The target was a Tox-REase-3 domain-containing protein from Gammaproteobacteria.

Target sequence: MPKSGKEHGEVGKQYEVDVREKTGGQSEIIDDKEIDSVTDEALIQAKDSNSAIYKPQNFLNKKTRNQIKNTIKMAAERNKHAEFWFKKEPHPDILQYIEEKGGKVIVWSKE

Starting minibinder sequence: QNKKIKDLNEDELLLFKFQKADYLGDEETKKRIINRVRKENPGKSDEELSNLVFDKLDKIMGEELYEEYKEIVKKDEDDEEFEEYLRKLR

Folding the sequences together gives this model.
Amino acid sequence: MPKSGKEHGEVGKQYEVDVREKTGGQSEIIDDKEIDSVTDEALIQAKDSNSAIYKPQNFLNKKTRNQIKNTIKMAAERNKHAEFWFKKEPHPDILQYIEEKGGKVIVWSKE
Amino acid sequence: QNKKIKDLNEDELLLFKFQKADYLGDEETKKRIINRVRKENPGKSDEELSNLVFDKLDKIMGEELYEEYKEIVKKDEDDEEFEEYLRKLR
């Protein structure tokens, strides 16, 4: 029997797989932080979340904001872009937060 | 609705404080608020109580309250980043 919490994580993990296939990158752990796709040009995090669309105040919790800032910092240290891929158009406040911190927002889905 | 922070009653203000504590990662404040909410919702897990708080807040979070929330949490985040900058200078 799989452990608890797997079904929600597995949905998000499929979008991660799709993004890795699209971008040609590989999943890596850098400084104990998981990066969903690392390419020659970018550190990429993939987001498939209803809160990114409907509840920006919940999406931008402490953990998510730290992930955004850390990914951007690590990308800059490596002369790469930090890209945040969303399966669906995120709330404008999330777009603004990411861009103000120096990240790029990509909206893309396999279908 | 178009409530502002000044228009919130005690119960509604508690919900707003929970959202702010969640933004800040202030787990101690979140726990205190959950314990208060448990008194009127016995038999629920902490996760169930948290979801209840967010659901209730969602019903009162209109554009004006959301704008006030954004201003408050942006200031708090800017202050936190400034304090981290100062620590690096030491």

All structures and outcomes here were computational predictions, and none was tested by experiment.

## Mutant 1: p.Asp11Glu

Binder Asp11, in helix 1, had no steady contact with the target. The p.Asp11Glu variant was predicted to bind more tightly than the starting design. Glu11 made no lasting contact either, so the interface did not explain the gain, although glutamate generally suits helices better than aspartate. This mutant became the working design, the basis for further mutations.

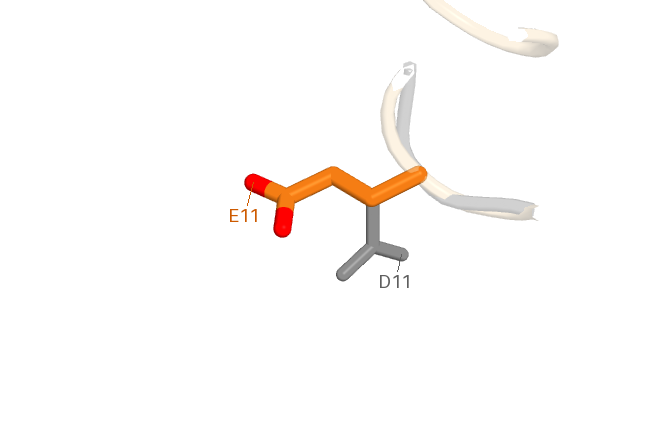
The site of p.Asp11Glu, with the old side chain in gray and the new in orange; target residues, blue in these close-ups, are too distant to appear. Only one of the repeated predictions is pictured each time, with dashes for its possible hydrogen bonds; the discussion ignores those that don't recur across predictions.

## Mutant 2: p.Tyr66Ala

Binder Tyr66, in helix 4, lay against target Pro56, Gln57 and Asp93 and hydrogen-bonded to Asp93. When p.Tyr66Ala was evaluated, the result was a far looser predicted binder than the working design. Ala66 kept none of these contacts. A methyl group presumably could replace neither the ring's broad surface nor its hydroxyl, and the mutation was dropped.

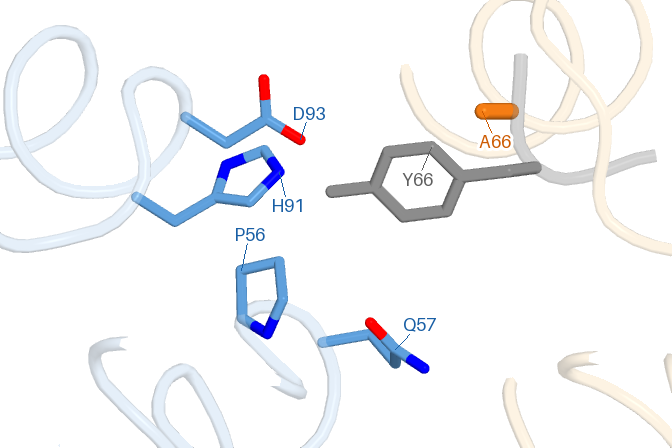
The site of p.Tyr66Ala, with target Pro56, Gln57, His91 and Asp93.

## Mutant 3: p.Lys88Arg

Binder Lys88, in helix 5, had no persistent target contact in the working design. Modeling suggested that, upon p.Lys88Arg, the binder lost affinity. Arg88 brought its positive charge close to target Lys73, so repulsion was a likely cause: even a swap that conserves charge can move it somewhere unfavorable. Lysine stayed.

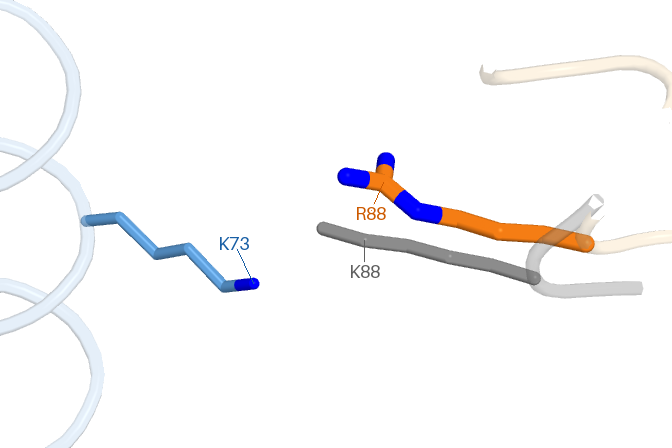
The site of p.Lys88Arg, with target Lys73.

## Mutant 4: p.Asp58Arg

Binder Asp58, in helix 3, rested against target Lys55 and formed a salt bridge with it. Against the working design, p.Asp58Arg came out weaker in predicted binding. Arg58 still touched that lysine, but attraction had given way to a pairing of like charges, which probably explained the loss. Binder Tyr66 also lost contact with target Pro56. Aspartate was retained.

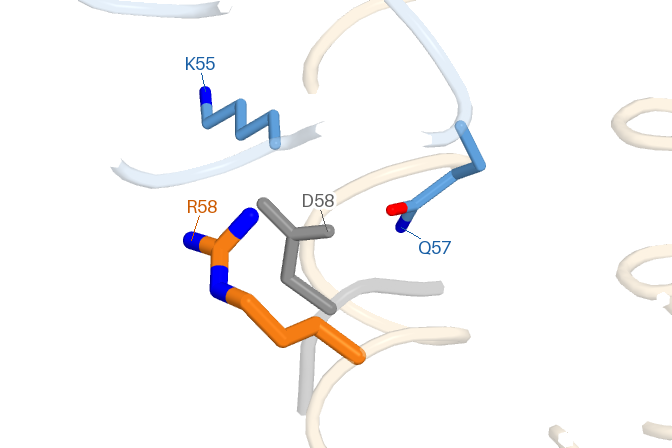
The site of p.Asp58Arg, with target Lys55 and Gln57.

## Mutant 5: p.Lys70Ser + p.Glu81Asn

Binder Lys70, in helix 4, leaned on target Asp93 and formed a salt bridge with it, while binder Glu81, in helix 5, had no steady partner. The p.Lys70Ser + p.Glu81Asn variant was expected to bind much less tightly than the working design. Ser70 only grazed target Asp93, and Asn81 engaged nothing consistently. The missing salt bridge was the more obvious suspect, but neither mutation was tested alone. Both were discarded.

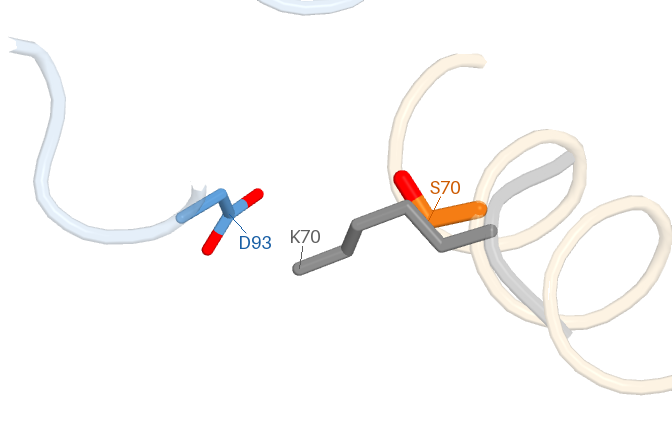
The site of p.Lys70Ser, with target Asp93.

## Mutant 6: p.Gln19His

Binder Gln19, in helix 1, sat against target Gln57 and hydrogen-bonded to target Asn58. Evaluation of p.Gln19His gave a much looser predicted binder than the working design. Yet His19 kept both interactions, and binder Tyr23 gained contact with target Leu60. The contacts therefore did not explain the loss; perhaps a rigid ring fitted less comfortably than a flexible amide. Glutamine stayed.

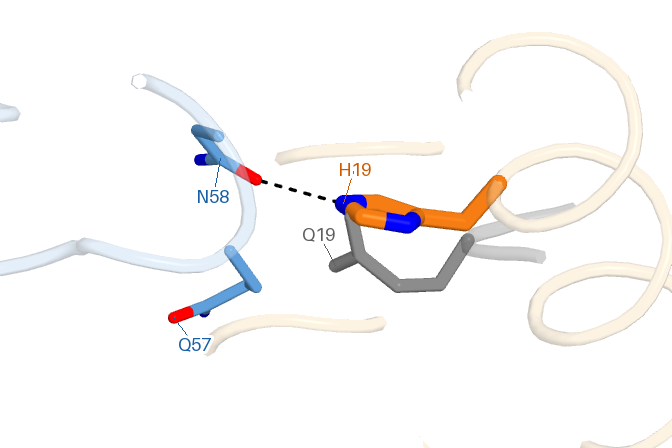
The site of p.Gln19His, with target Gln57 and Asn58.

## Mutant 7: p.Asp22Asn

Binder Asp22, in helix 1, brushed target Asn61 and Lys62. Modeling suggested that, upon p.Asp22Asn, the binder gained affinity. Asn22 brushed the same residues and also target Asn58. A neutral amide, able to donate as well as accept hydrogen bonds, may have suited the neighboring asparagines, though such light contacts were thin evidence. The mutation joined p.Asp11Glu in the working design.

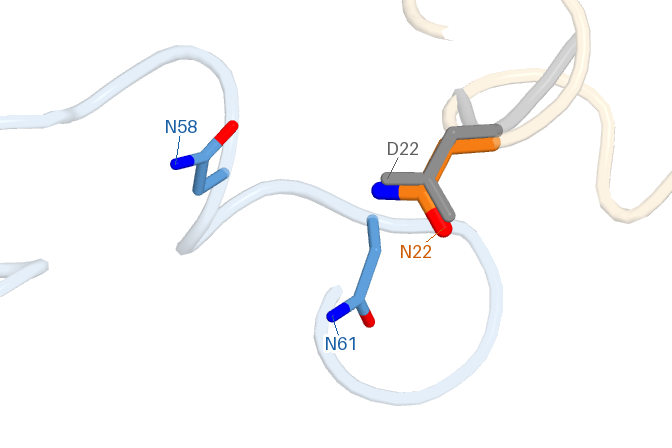
The site of p.Asp22Asn, with target Asn58 and Asn61.

## Mutant 8: p.Asp78Tyr

Binder Asp78, in the loop before helix 5, made only glancing contact with target Lys69. Relative to the working design, predicted binding with p.Asp78Tyr was far weaker. Tyr78 found no steady partner, and the binder shifted on the target. Binder Glu81 gained salt bridges to target Lys69 and Lys101, but binder Asp79 lost its bridge to Lys69, and binder Asp58 and Tyr66 slipped off target Lys55 and Pro56, respectively. Asp78 may have helped position this acidic loop, and it was kept.

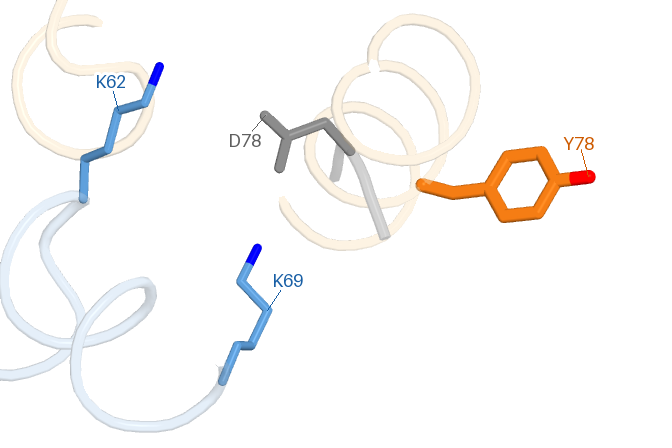
The site of p.Asp78Tyr, with target Lys62 and Lys69.

## Mutant 9: p.Gln19Thr + p.Asp58Gln

Binder Gln19 lay against target Gln57 and hydrogen-bonded to its backbone and to target Asn58; binder Asp58 paired with target Lys55. The p.Gln19Thr + p.Asp58Gln variant was predicted to bind far less tightly than the working design. The shorter Thr19 scarcely reached target Gln57, while binder Gln58 hydrogen-bonded to that residue instead of pairing with Lys55. Binder Asp55 took over the salt bridge, but binder Tyr66, Tyr85 and Leu89 lost contacts. Either mutation could have been responsible, and neither was kept.

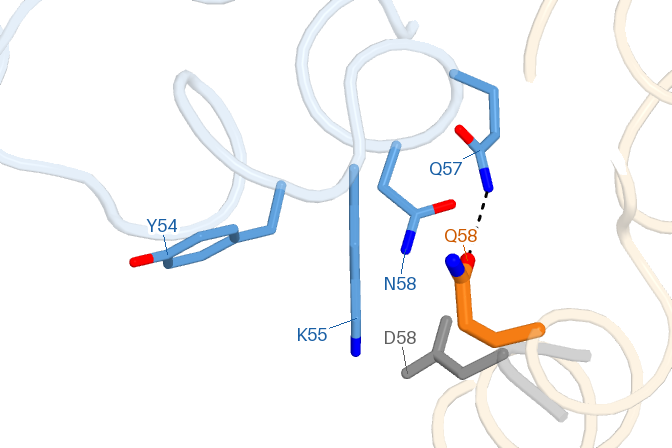
The site of p.Asp58Gln, with target Tyr54, Lys55, Gln57 and Asn58.

## Mutant 10: p.Tyr66Glu + p.Tyr85Arg

Binder Tyr66 covered target Pro56, Gln57 and Asp93. Binder Tyr85, in helix 5, lay along target Lys73 and Glu77, hydrogen-bonding to the latter. On evaluation, p.Tyr66Glu + p.Tyr85Arg was a far looser binder in the model than the working design. Neither new residue held a contact, the pose moved, and binder Gln19 lost its hold on target Gln57 and Asn58. Charged chains were probably poor substitutes for aromatic surfaces, though their separate costs were unknown. Both tyrosines stayed.

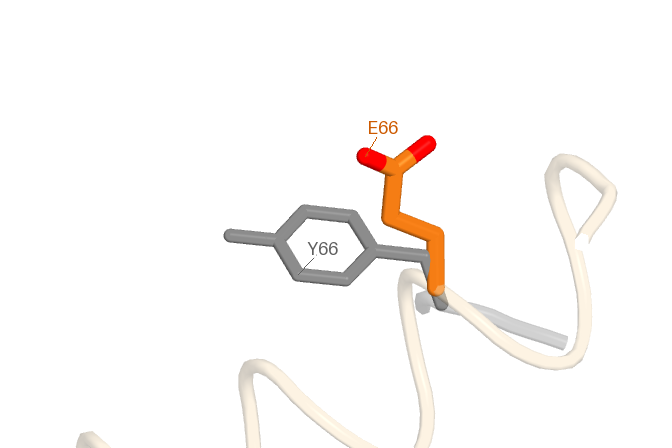
The site of p.Tyr66Glu, with the old binder overlaid on the new pose and no target residue near enough to show.

## Mutant 11: p.Gly25Trp

Binder Gly25, in the loop after helix 1, lightly touched target Lys62. Modeling suggested that, upon p.Gly25Trp, the binder lost much of its affinity. The complex could not be placed reliably, so no new contacts could be read. Tryptophan may have been too bulky, or the loop may have needed backbone angles that glycine adopts most easily. Glycine remained.

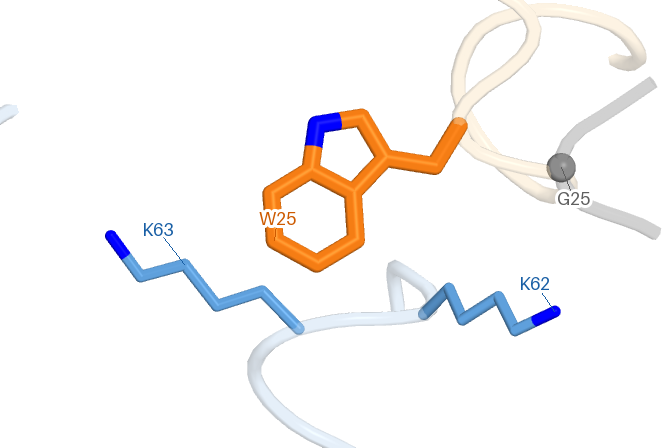
The site of p.Gly25Trp, with target Lys62 and Lys63.

## Mutant 12: p.Tyr66Phe + p.Glu83Tyr

Binder Tyr66 offered its ring to target Pro56 and Gln57 and a hydrogen bond to target Asp93; binder Glu83, in helix 5, just reached target Lys101. Compared with the working design, p.Tyr66Phe + p.Glu83Tyr was far weaker in predicted binding. Phe66 held no steady contact, and binder Gln19 lost its hydrogen bond to target Asn58. Tyr83, however, settled against target Lys101 and hydrogen-bonded to the backbone of target Glu100, while binder Phe82 and Leu86 gained contact with target Lys73. Losing the hydroxyl at position 66 plausibly outweighed these additions, although the pair did not prove it. Both mutations were dropped.

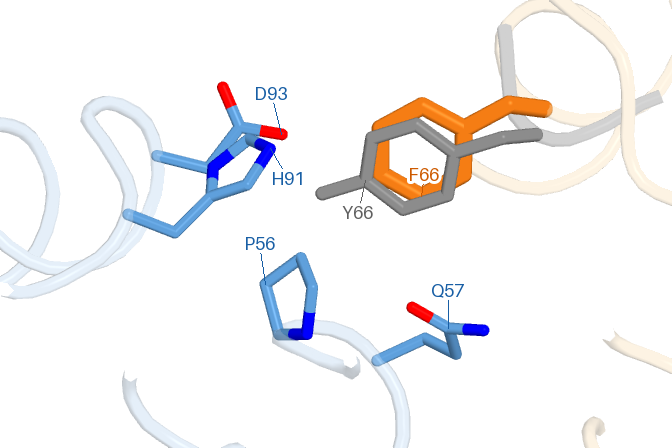
The site of p.Tyr66Phe, with target Pro56, Gln57, His91 and Asp93.

## Mutant 13: p.Tyr66Trp

Binder Tyr66 again started among target Pro56, Gln57 and Asp93. The p.Tyr66Trp variant was expected to bind much less tightly than the working design. No trustworthy arrangement of the complex emerged. Together with the alanine, glutamate and phenylalanine variants, this suggested that the site needed tyrosine's particular combination of ring size and hydroxyl. Tyrosine was retained.

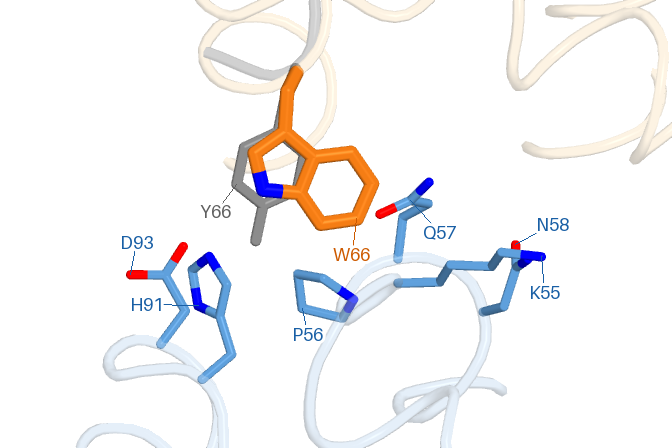
The p.Tyr66Trp variant overlaid on the earlier pose, with target Lys55, Pro56, Gln57, Asn58, His91 and Asp93.

## Mutant 14: p.Met61Ile

Binder Met61, in the loop between helices 3 and 4, grazed target Gln57. Evaluating p.Met61Ile yielded a looser predicted binder than the working design. Ile61 had no stable contact, and the binder repositioned. Binder Gln19 left target Gln57, and binder Tyr23 moved from target Arg65 to Gln57. Methionine's long, flexible chain may have supported the neighboring interface residues, and it was kept.

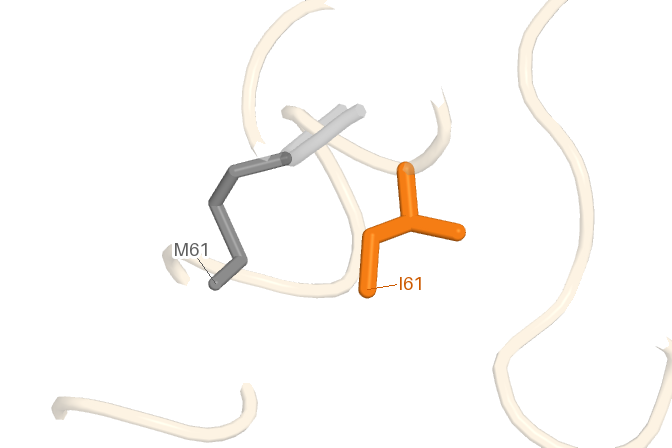
The site of p.Met61Ile, with the old binder overlaid on the new pose and no target residue within range.

## Mutant 15: p.Tyr69Ile + p.Glu77Met

Binder Tyr69, in helix 4, rested on target Gln57, and binder Glu77, in the following loop, formed salt bridges with target Arg65 and Lys69. Modeling suggested that, upon p.Tyr69Ile + p.Glu77Met, the binder lost a great deal of affinity. Its placement was too uncertain to assign contacts. Removing the ring, the negative charge or both could have caused the loss. Neither mutation was carried forward.

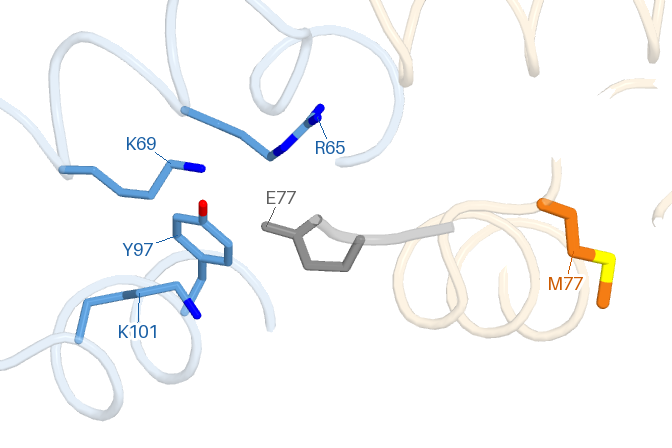
The p.Glu77Met site overlaid on the earlier pose, with target Arg65, Lys69, Tyr97 and Lys101.

## Mutant 16: p.Met61Ser + p.Phe82Asp

Binder Met61 skimmed target Gln57, while binder Phe82, in helix 5, nestled against target Lys69, Ile72 and Lys101. Set against the working design, p.Met61Ser + p.Phe82Asp was computed to bind far more weakly. Neither replacement kept a contact, and the pose changed, separating binder Gln19 from target Gln57. Despite the nearby lysines, Asp82 formed no salt bridge, suggesting that this patch favored a nonpolar surface. Position 61 had already proved sensitive, however, so both mutations may have contributed. Both were rejected.

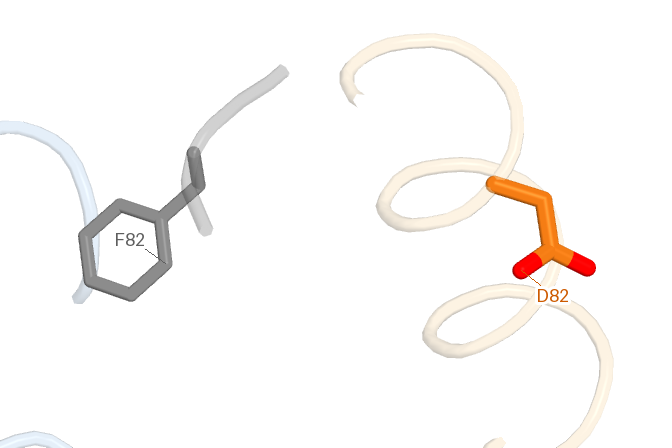
The site of p.Phe82Asp, with the old binder overlaid on the new pose and no target residue close enough to draw.

## Mutant 17: p.Asp26Asn + p.Glu83Phe

Binder Asp26, in the loop after helix 1, had no regular target contact, and binder Glu83 only brushed target Lys101. The p.Asp26Asn + p.Glu83Phe variant was predicted to bind more tightly than the working design. Asn26 also lacked a steady partner, but Phe83 lay against target Lys101, and binder Phe82 and Leu86 gained contact with target Lys73. Similar packing had accompanied Tyr83, so a ring here probably helped seat helix 5, although neither mutation was isolated. Both entered the working design.

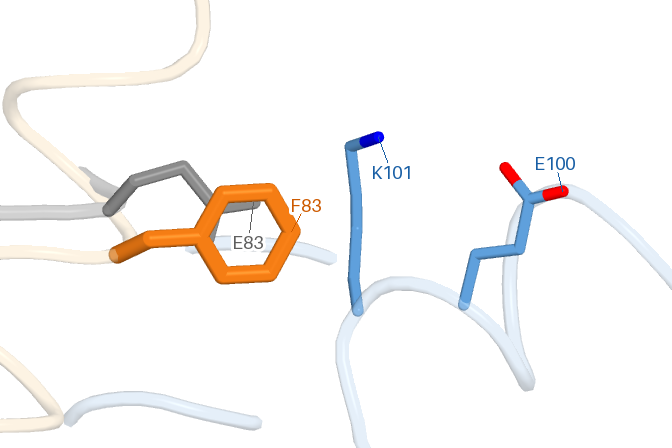
The site of p.Glu83Phe, with target Glu100 and Lys101.

## Mutant 18: p.Glu47Lys + p.Glu77Lys

Binder Glu47, in helix 3, had no steady target contact; binder Glu77 bridged to target Arg65 and Lys69 and hydrogen-bonded to target Tyr97. When evaluated, p.Glu47Lys + p.Glu77Lys was a much looser predicted binder than the working design. Neither lysine engaged the target. Binder Asp76, Asp78 and Asp79 picked up contacts, but binder Lys70, Leu86 and Leu89 lost packing. Reversing the charge facing a basic patch was the likelier cause, though the change at position 47 could not be excluded. Both mutations were discarded.

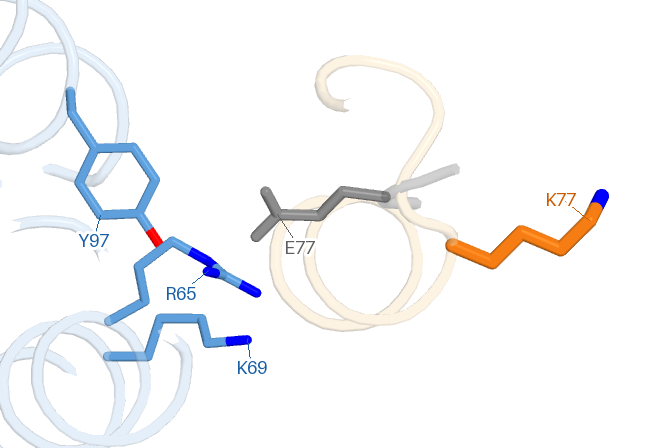
The site of p.Glu77Lys, with target Arg65, Lys69 and Tyr97.

## What the target favored

The best design was mutant 17, carrying p.Asp11Glu + p.Asp22Asn + p.Asp26Asn + p.Glu83Phe. It was predicted to bind far better than the starting design, with a confidently modeled interface.

Final sequence: QNKKIKDLNEEELLLFKFQKANYLGNEETKKRIINRVRKENPGKSDEELSNLVFDKLDKIMGEELYEEYKEIVKKDEDDEEFFEYLRKLR

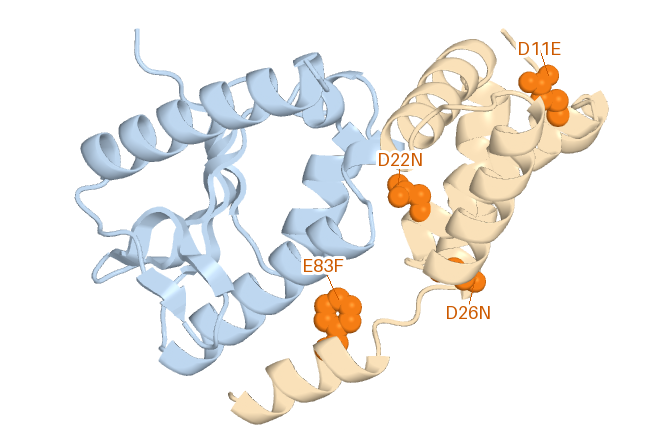
The final complex, with the target in pale blue, the binder in pale orange and the side chains that differ from the start as orange spheres.

Around target Pro56, Gln57, Asn58 and Asp93, the predictions favored precisely fitted polar and aromatic side chains: binder Gln19 for hydrogen bonding and Tyr66 for both ring and hydroxyl. Binder Tyr23, Phe54 and Tyr69 added aromatic packing against target Arg65, Asn58 and Gln57, respectively.

They also favored complementary charges: binder Asp58 facing target Lys55, binder Lys70 facing target Asp93, and binder Glu77 and Asp79 facing the basic patch of target Arg65, Lys69 and Lys101. Along helix 5, they favored aromatic and nonpolar residues, with binder Phe82, Phe83, Tyr85, Leu86 and Leu89 covering target Ile72, Ala76, Glu77 and nearby lysines, whose long chains offer hydrocarbon surface as well as charge.

The predictions argued against replacing binder Gln19 or Tyr66, bringing positive charge toward the target's basic residues, and disturbing binder loop residues Gly25, Met61 and Asp78, which mattered despite their faint contacts. The gains came instead from changes at or beyond the edge of the interface that left its central contacts intact.